The target was the UV-damaged DNA-binding protein rad7 from an unclassified Coemansia.

Target sequence: MAAFFARRNGFTRVDLGRCYMLTDNAVQELVRHSGATLRHLSLNSVDDSLTQNGLLALAGQMFEQCVGGKEPRLAEQTLGCVGLEVLDVSWVRSTTDNVLETVVSQCKRLASISVYGCGSVSAFAPVRPGLKYVGRECDTL

Starting minibinder sequence: MESVAERLVEIFKERGVEAEAEKSDDVIRLKGKDGLYVLIRREDRSLTMEFFPRDDSEILADILRFLGDNEGSSPYLRLAR

Predicted complex (target, then binder):
Amino acid sequence: MAAFFARRNGFTRVDLGRCYMLTDNAVQELVRHSGATLRHLSLNSVDDSLTQNGLLALAGQMFEQCVGGKEPRLAEQTLGCVGLEVLDVSWVRSTTDNVLETVVSQCKRLASISVYGCGSVSAFAPVRPGLKYVGRECDTL
Amino acid sequence: MESVAERLVEIFKERGVEAEAEKSDDVIRLKGKDGLYVLIRREDRSLTMEFFPRDDSEILADILRFLGDNEGSSPYLRLAR
Repeated sequence: MAAFFARRNGFTRVDLGRCYMLTDNAVQELVRHSGATLRHLSLNSVDDSLTQNGLLALAGQMFEQCVGGKEPRLAEQTLGCVGLEVLDVSWVRSTTDNVLETVVSQCKRLASISVYGCGSVSAFAPVRPGLKYVGRECDTL
Repeated sequence: MESVAERLVEIFKERGVEAEAEKSDDVIRLKGKDGLYVLIRREDRSLTMEFFPRDDSEILADILRFLGDNEGSSPYLRLAR
């Protein structure tokens, strides 16, 4: 066992900002490795390569990578990022109210979600005491 | 004991990317020709990672599998897989 990671080996803060080629599989592996420990995650500007299924991995839903890819199947359900407090999904275009409903429901400690440039996030995004959205278009009125 | 930094260099090399590791007690930096590739910092209660290669996430997935499945992590305190 490497001394650098002795006893506790999950990341608490991960910044993948501007990783434009980030895939759903990479997010799934992050959650498998660090879901129990992750408190802060930035996916800022991970634009077209990450689908709703990659975001659902934060809630523990691990969809198989589909060959021919219309109807991906849920391969595994884990607890997800149960301690996640801060999430930045700005300019992640696959972010929707429905995806956020699942993520917010499972990630009960979420306090801040940055959603700049997420045109599918509306006033109907899930609400919870202590949760705020940053950069939501409907809030800039 | 084999260091995490040496294993990360090997993961990059397996994908055809040369990298050099700089290591201190609390920081691992992997650098290549184009700049910083990975920065991992350990603090008392915090472990952070910044990943900079933008055009291929397969190396990131390989790193995370290594850390979860190998000597770079402690599966003995987690549920078995």

All structures and effects on binding described here were computational predictions, not experimental measurements.

## Mutant 1

The binder received Met49→Phe + Glu71→Pro. Met49, on strand 4, lay against target Phe11 and Val14 and paired its backbone with Arg13 and Asp15; loop residue Glu71 had no stable contact. The calculation strongly disfavored the pair. No reliable binding pose emerged, leaving the cause unclear, although a rigid ring may fit poorly at position 49.

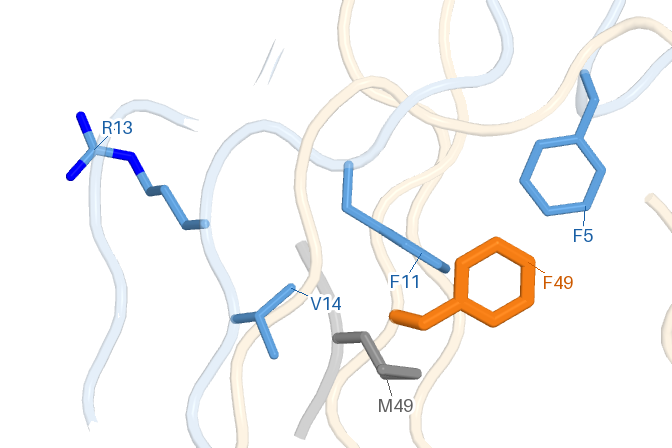
Met49→Phe superposed on the earlier pose, with the old side chain gray, the new one orange, and target Phe5, Phe11, Arg13 and Val14 blue. Dashes in these pictures mark polar contacts in a single prediction; the discussion ignores those that don't recur across predictions.

## Mutant 2

Arg78→Leu replaced a helix 3 residue that grazed target Asn9. Predicted affinity was essentially unchanged, and the substitution was not kept. Leucine made no persistent contact, suggesting a peripheral position.

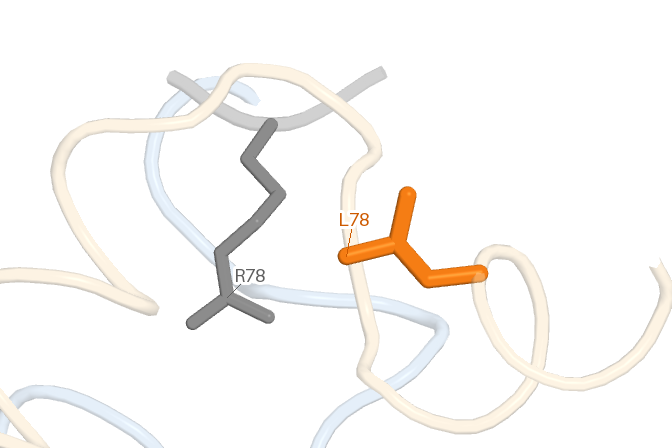
Arg78→Leu, with the old binder superposed on the new pose and no target residue near enough to draw.

## Mutant 3

Thr48→Ser + Ser73→Asn altered a strand 4 residue resting on target Arg13 and a loop residue without lasting contacts. The calculation was indifferent, and neither was retained. Ser48 still reached Arg13, Asn73 remained unengaged, and binder Ala61 newly touched target Ala26.

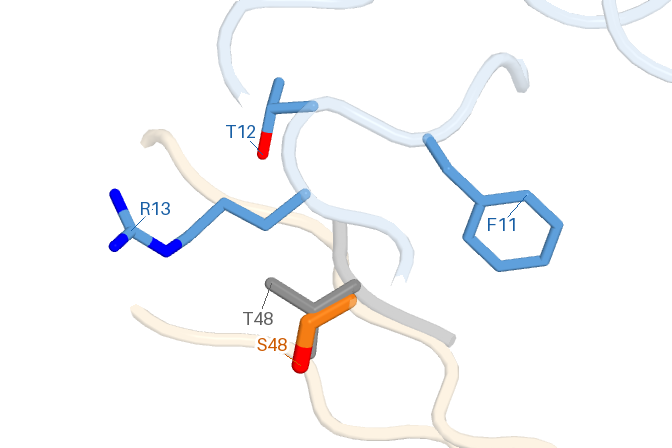
Thr48→Ser beside target Phe11, Thr12 and Arg13.

## Mutant 4

Met49→Trp + Ser57→Ile changed the residue over target Phe11 and Val14, along with a loop serine that touched target Leu22 and hydrogen-bonded to Met21 and Thr23. A large predicted loss followed. The binder could not be placed confidently; excess bulk at 49 or the missing hydroxyl at 57 may have contributed.

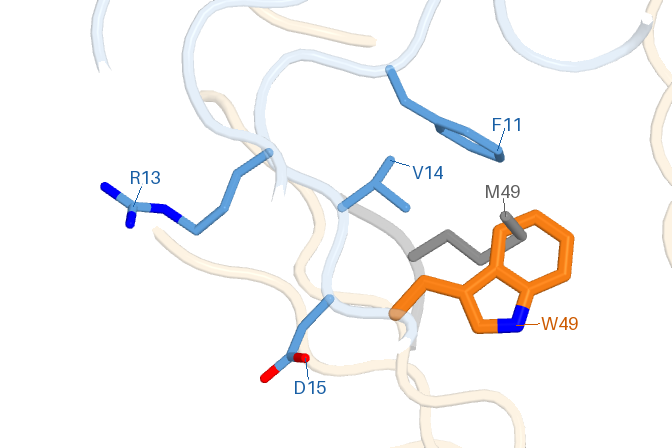
Met49→Trp with target Phe11, Arg13, Val14 and Asp15.

## Mutant 5

Ser46→Asp replaced a strand 4 serine hydrogen-bonded to target Thr12. Predicted affinity rose, making this the parent sequence for further substitutions. Aspartate kept the bond and added salt bridges to target Arg13 and Arg39, so charge complementarity probably explained the gain. Binder Glu71 also formed a salt bridge with target Arg7.

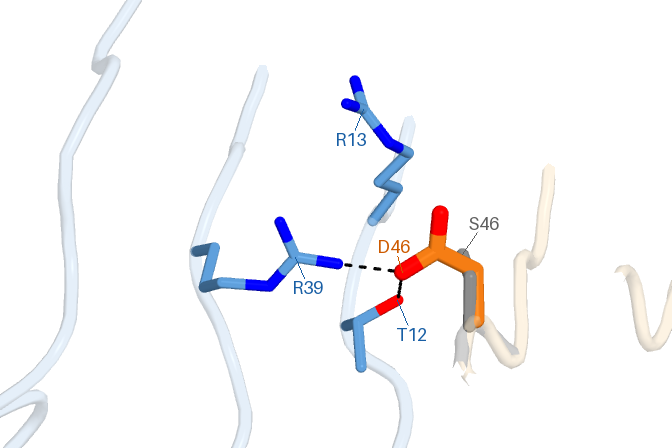
Ser46→Asp with target Thr12, Arg13 and Arg39.

## Mutant 6

Next came Leu47→Tyr + Arg65→Asn. On strand 4, Leu47 contacted target Asn9 and Phe11 and made backbone bonds to Thr12 and Arg13; on helix 2, Arg65 formed a salt bridge with target Glu29. The pair was predicted to destabilize the complex severely. Tyr47 met target Gly10 and Phe11, Asn65 scarcely reached Glu29, and the pose shifted, costing contacts with target Leu16, Tyr20 and Thr23. Either the ring or the lost charge could have been responsible.

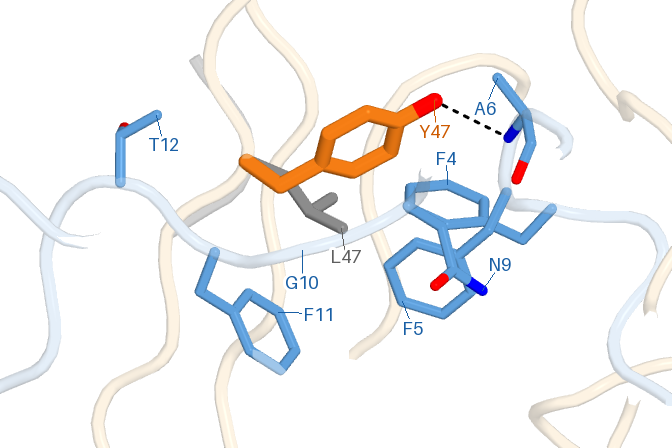
Leu47→Tyr among target residues including Asn9, Gly10, Phe11 and Thr12.

## Mutant 7

Phe52→Ala shortened a loop residue that had no consistent target contact. The calculation favored it, and it entered the parent sequence. Ala52 only brushed target Cys19, while binder Pro53 gained contact with target Arg18 and several other interactions lapsed, including the bridge to target Arg7. Removing the ring may have let the loop resettle.

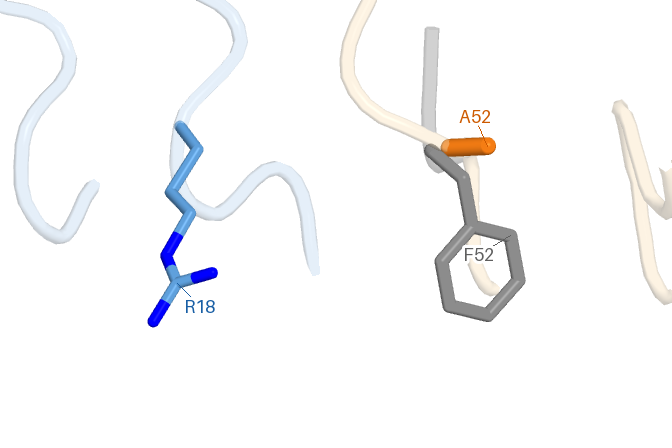
Phe52→Ala near target Arg18.

## Mutant 8

Arg65→Met replaced the helix 2 arginine lying against target Glu29. Predicted affinity fell. Methionine still touched Glu29, suggesting that positive charge mattered, although the parent sequence showed no salt bridge there at this stage.

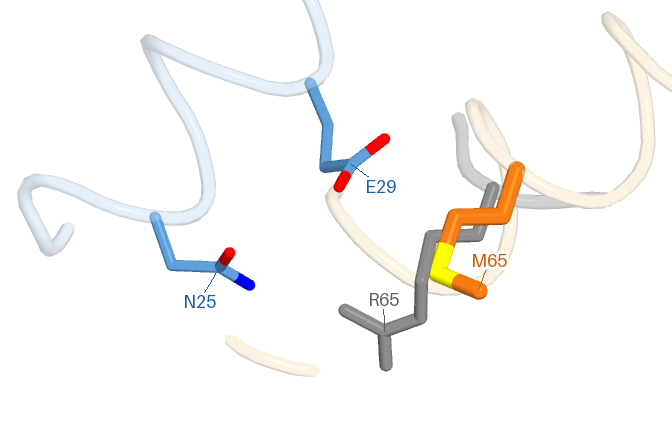
Arg65→Met with target Asn25 and Glu29.

## Mutant 9

Arg65→Leu changed the same neighbor of target Glu29. The result was a predicted loss. Leucine held no steady contact and, like methionine, offered no charge to complement the glutamate, a plausible shared cause.

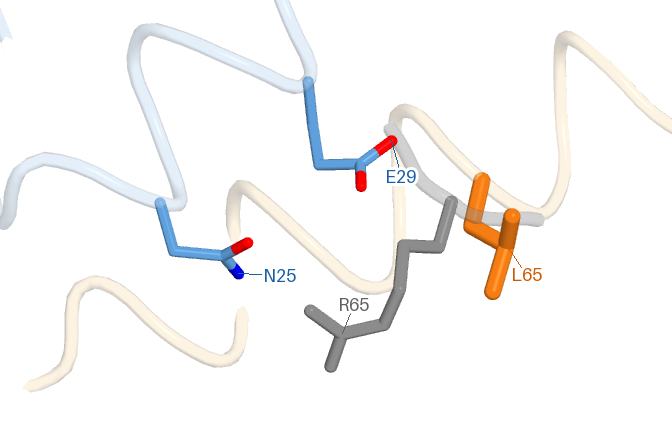
Arg65→Leu with target Asn25 and Glu29.

## Mutant 10

Leu47→Thr + Ala52→Pro replaced the leucine spanning target Asn9, Gly10 and Phe11 and the alanine skimming target Cys19. Predicted affinity fell sharply. Thr47 kept backbone pairing but packed only against Phe11, and Pro52 remained marginal. The binder shifted, meeting target Phe4 and Phe5 while Met49 left target Val14. Reduced packing or a stiffer loop may have been responsible.

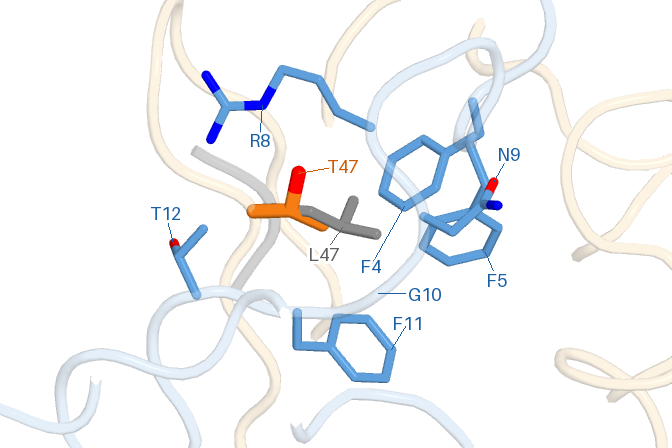
Leu47→Thr among target residues including Phe4, Phe5, Asn9 and Phe11.

## Mutant 11

Met49→Leu + Leu60→Thr altered the methionine over target Phe11 and Val14 and a helix 2 leucine against target Leu16. The calculation disfavored the combination. In a shifted pose, Leu49 retained Phe11 but not Val14, and Thr60 met target Leu22 instead of Leu16. Polar threonine may suit these leucines poorly, but its effect was not isolated.

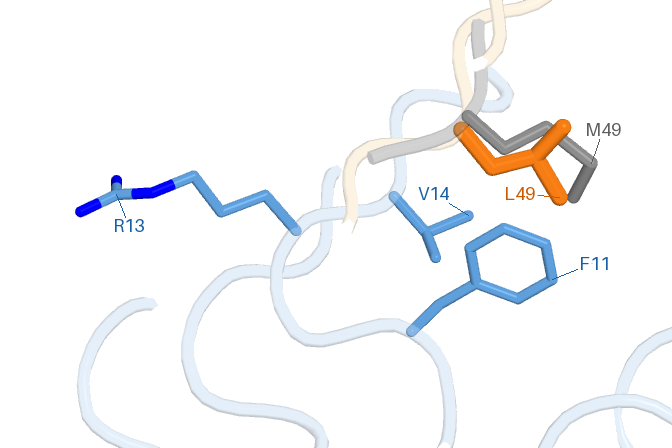
Met49→Leu with target Phe11, Arg13 and Val14.

## Mutant 12

Thr48→Trp + Ser57→Val replaced the threonine on target Arg13 and the serine that touched target Met21 and Leu22 and bonded to the Met21 backbone. The predicted loss was large. Both new residues preserved the packing, but the hydrogen bond disappeared. That loss or tryptophan's bulk may have mattered; the contacts hardly explained so large an effect.

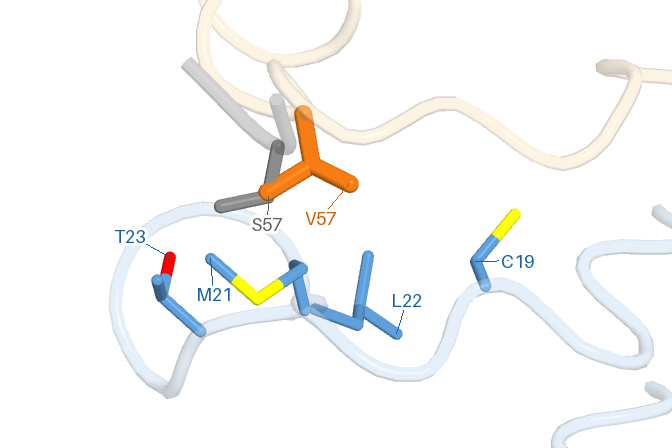
Ser57→Val with target Cys19, Met21, Leu22 and Thr23.

## Mutant 13

Leu47→Ile + Leu60→Val exchanged two leucines, one along target Asn9 to Phe11 and one against target Leu16. These changes were predicted to destabilize the complex. Ile47 contacted target Phe5 and Phe11, Val60 touched target Leu16 and Leu22, and binder Phe51 left target Cys19. Valine's low helix propensity was one possible cause.

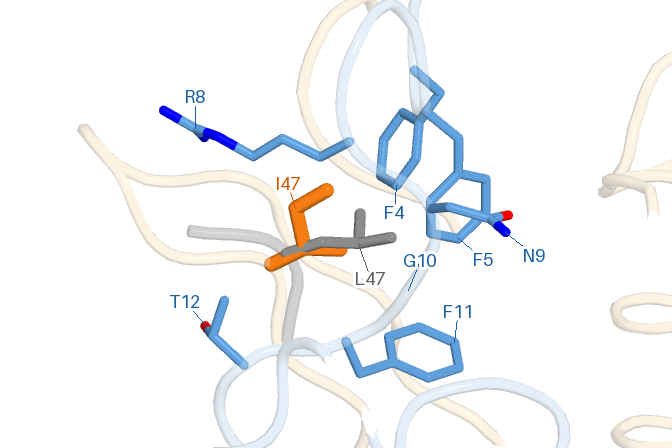
Leu47→Ile among target residues including Phe5, Asn9, Gly10 and Phe11.

## Mutant 14

Leu47→Arg + Thr48→Ile changed adjacent strand residues that contacted target Asn9 to Phe11 and Arg13, respectively. A predicted gain brought both into the parent sequence. Arg47 kept Asn9 and Phe11 and added a backbone bond to Arg13, against which Ile48 rested. Firmer strand pairing, plausibly aided by isoleucine's strand preference, may have outweighed lost contacts elsewhere, including the bond from binder Ser57 to target Met21.

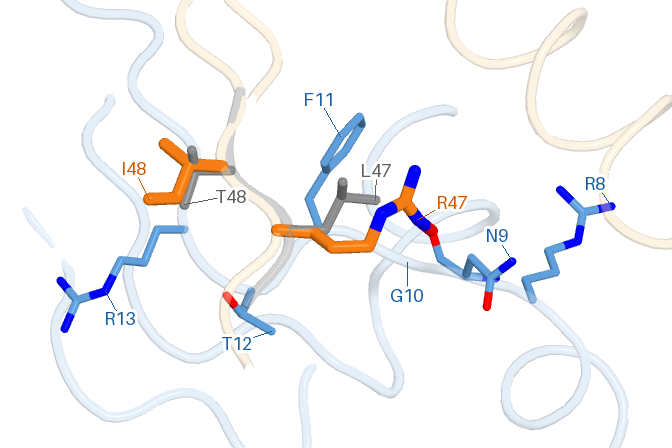
Leu47→Arg + Thr48→Ile alongside target Arg8 through Arg13.

## Mutant 15

Met49→Leu + Gly72→Asp replaced the methionine, now packed only against target Phe11, and a loop glycine without stable contacts. Predicted affinity rose, and both were carried forward. Leu49 kept backbone pairing and regained target Val14; Asp72 remained unengaged, and binder Phe51 lost target Cys19. The contrast with mutant 11 suggested that leucine's effect depended on its neighbors, or that the accompanying substitutions decided the outcomes.

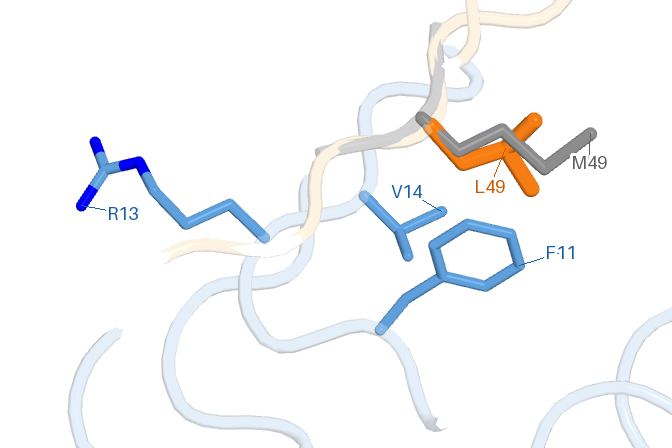
Met49→Leu beside target Phe11, Arg13 and Val14.

## Mutant 16

Pro53→Val + Arg54→Lys altered the loop where proline lay against target Arg18 and Tyr20 and arginine grazed target Met21. The pair was predicted to stabilize the complex and was retained. Lys54 took over Arg18 and Tyr20, Val53 lightly touched target Cys19, and binder Phe51 and Leu60 gained target Cys19 and Leu22, respectively. Releasing proline's backbone constraint may have allowed a closer fit.

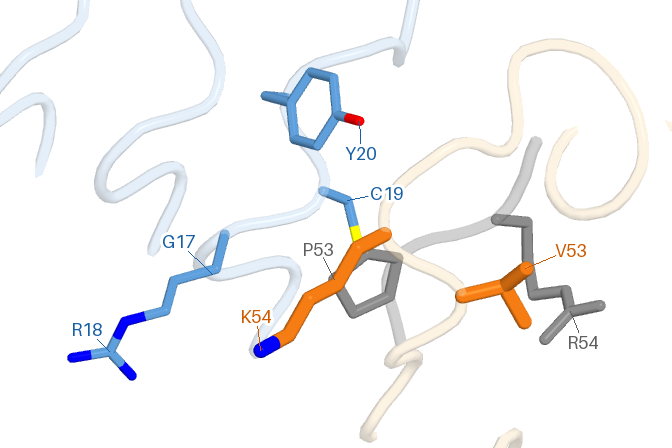
Pro53→Val + Arg54→Lys with target Gly17, Arg18, Cys19 and Tyr20.

## Final design and target preferences

Mutant 16 was the best design, with a confidently modelled interface and a large predicted gain over the start. It carried Ser46→Asp + Leu47→Arg + Thr48→Ile + Met49→Leu + Phe52→Ala + Pro53→Val + Arg54→Lys + Gly72→Asp.

Final sequence: MESVAERLVEIFKERGVEAEAEKSDDVIRLKGKDGLYVLIRREDRDRILEFAVKDDSEILADILRFLGDNEDSSPYLRLAR

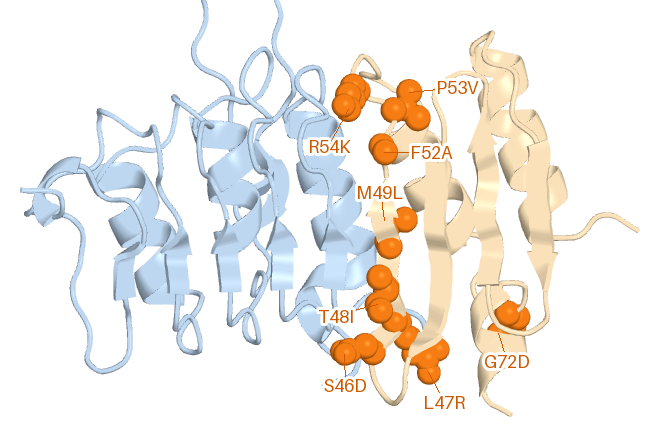
The final complex, with the target pale blue, the binder pale orange and substituted side chains as orange spheres.

The predictions favored a binder whose positions 47, 49 and 51 paired with the backbone of target Thr12, Arg13 and Asp15. Along that strand, they preferred aspartate at 46 near target Arg13, arginine at 47 together with isoleucine at 48, and a medium-sized nonpolar residue at 49 over target Phe11 and Val14. Hydrophobic binder residues Ile40 and Leu67 also covered target Phe11, while Leu60 and Leu64 met target Leu16, Leu22 and Leu30. Arginine was preferred at 65, opposite target Glu29, as were alanine at 52 and the Val53 and Lys54 pair beside target Arg18 to Tyr20.

The calculation argued most directly against uncharged residues at 65. Aromatic residues at 47 to 49, threonine or isoleucine at 47, proline at 52, branched nonpolar residues at 57 and smaller residues at 60 were also disfavored, but only in double mutants, so their individual costs remained uncertain.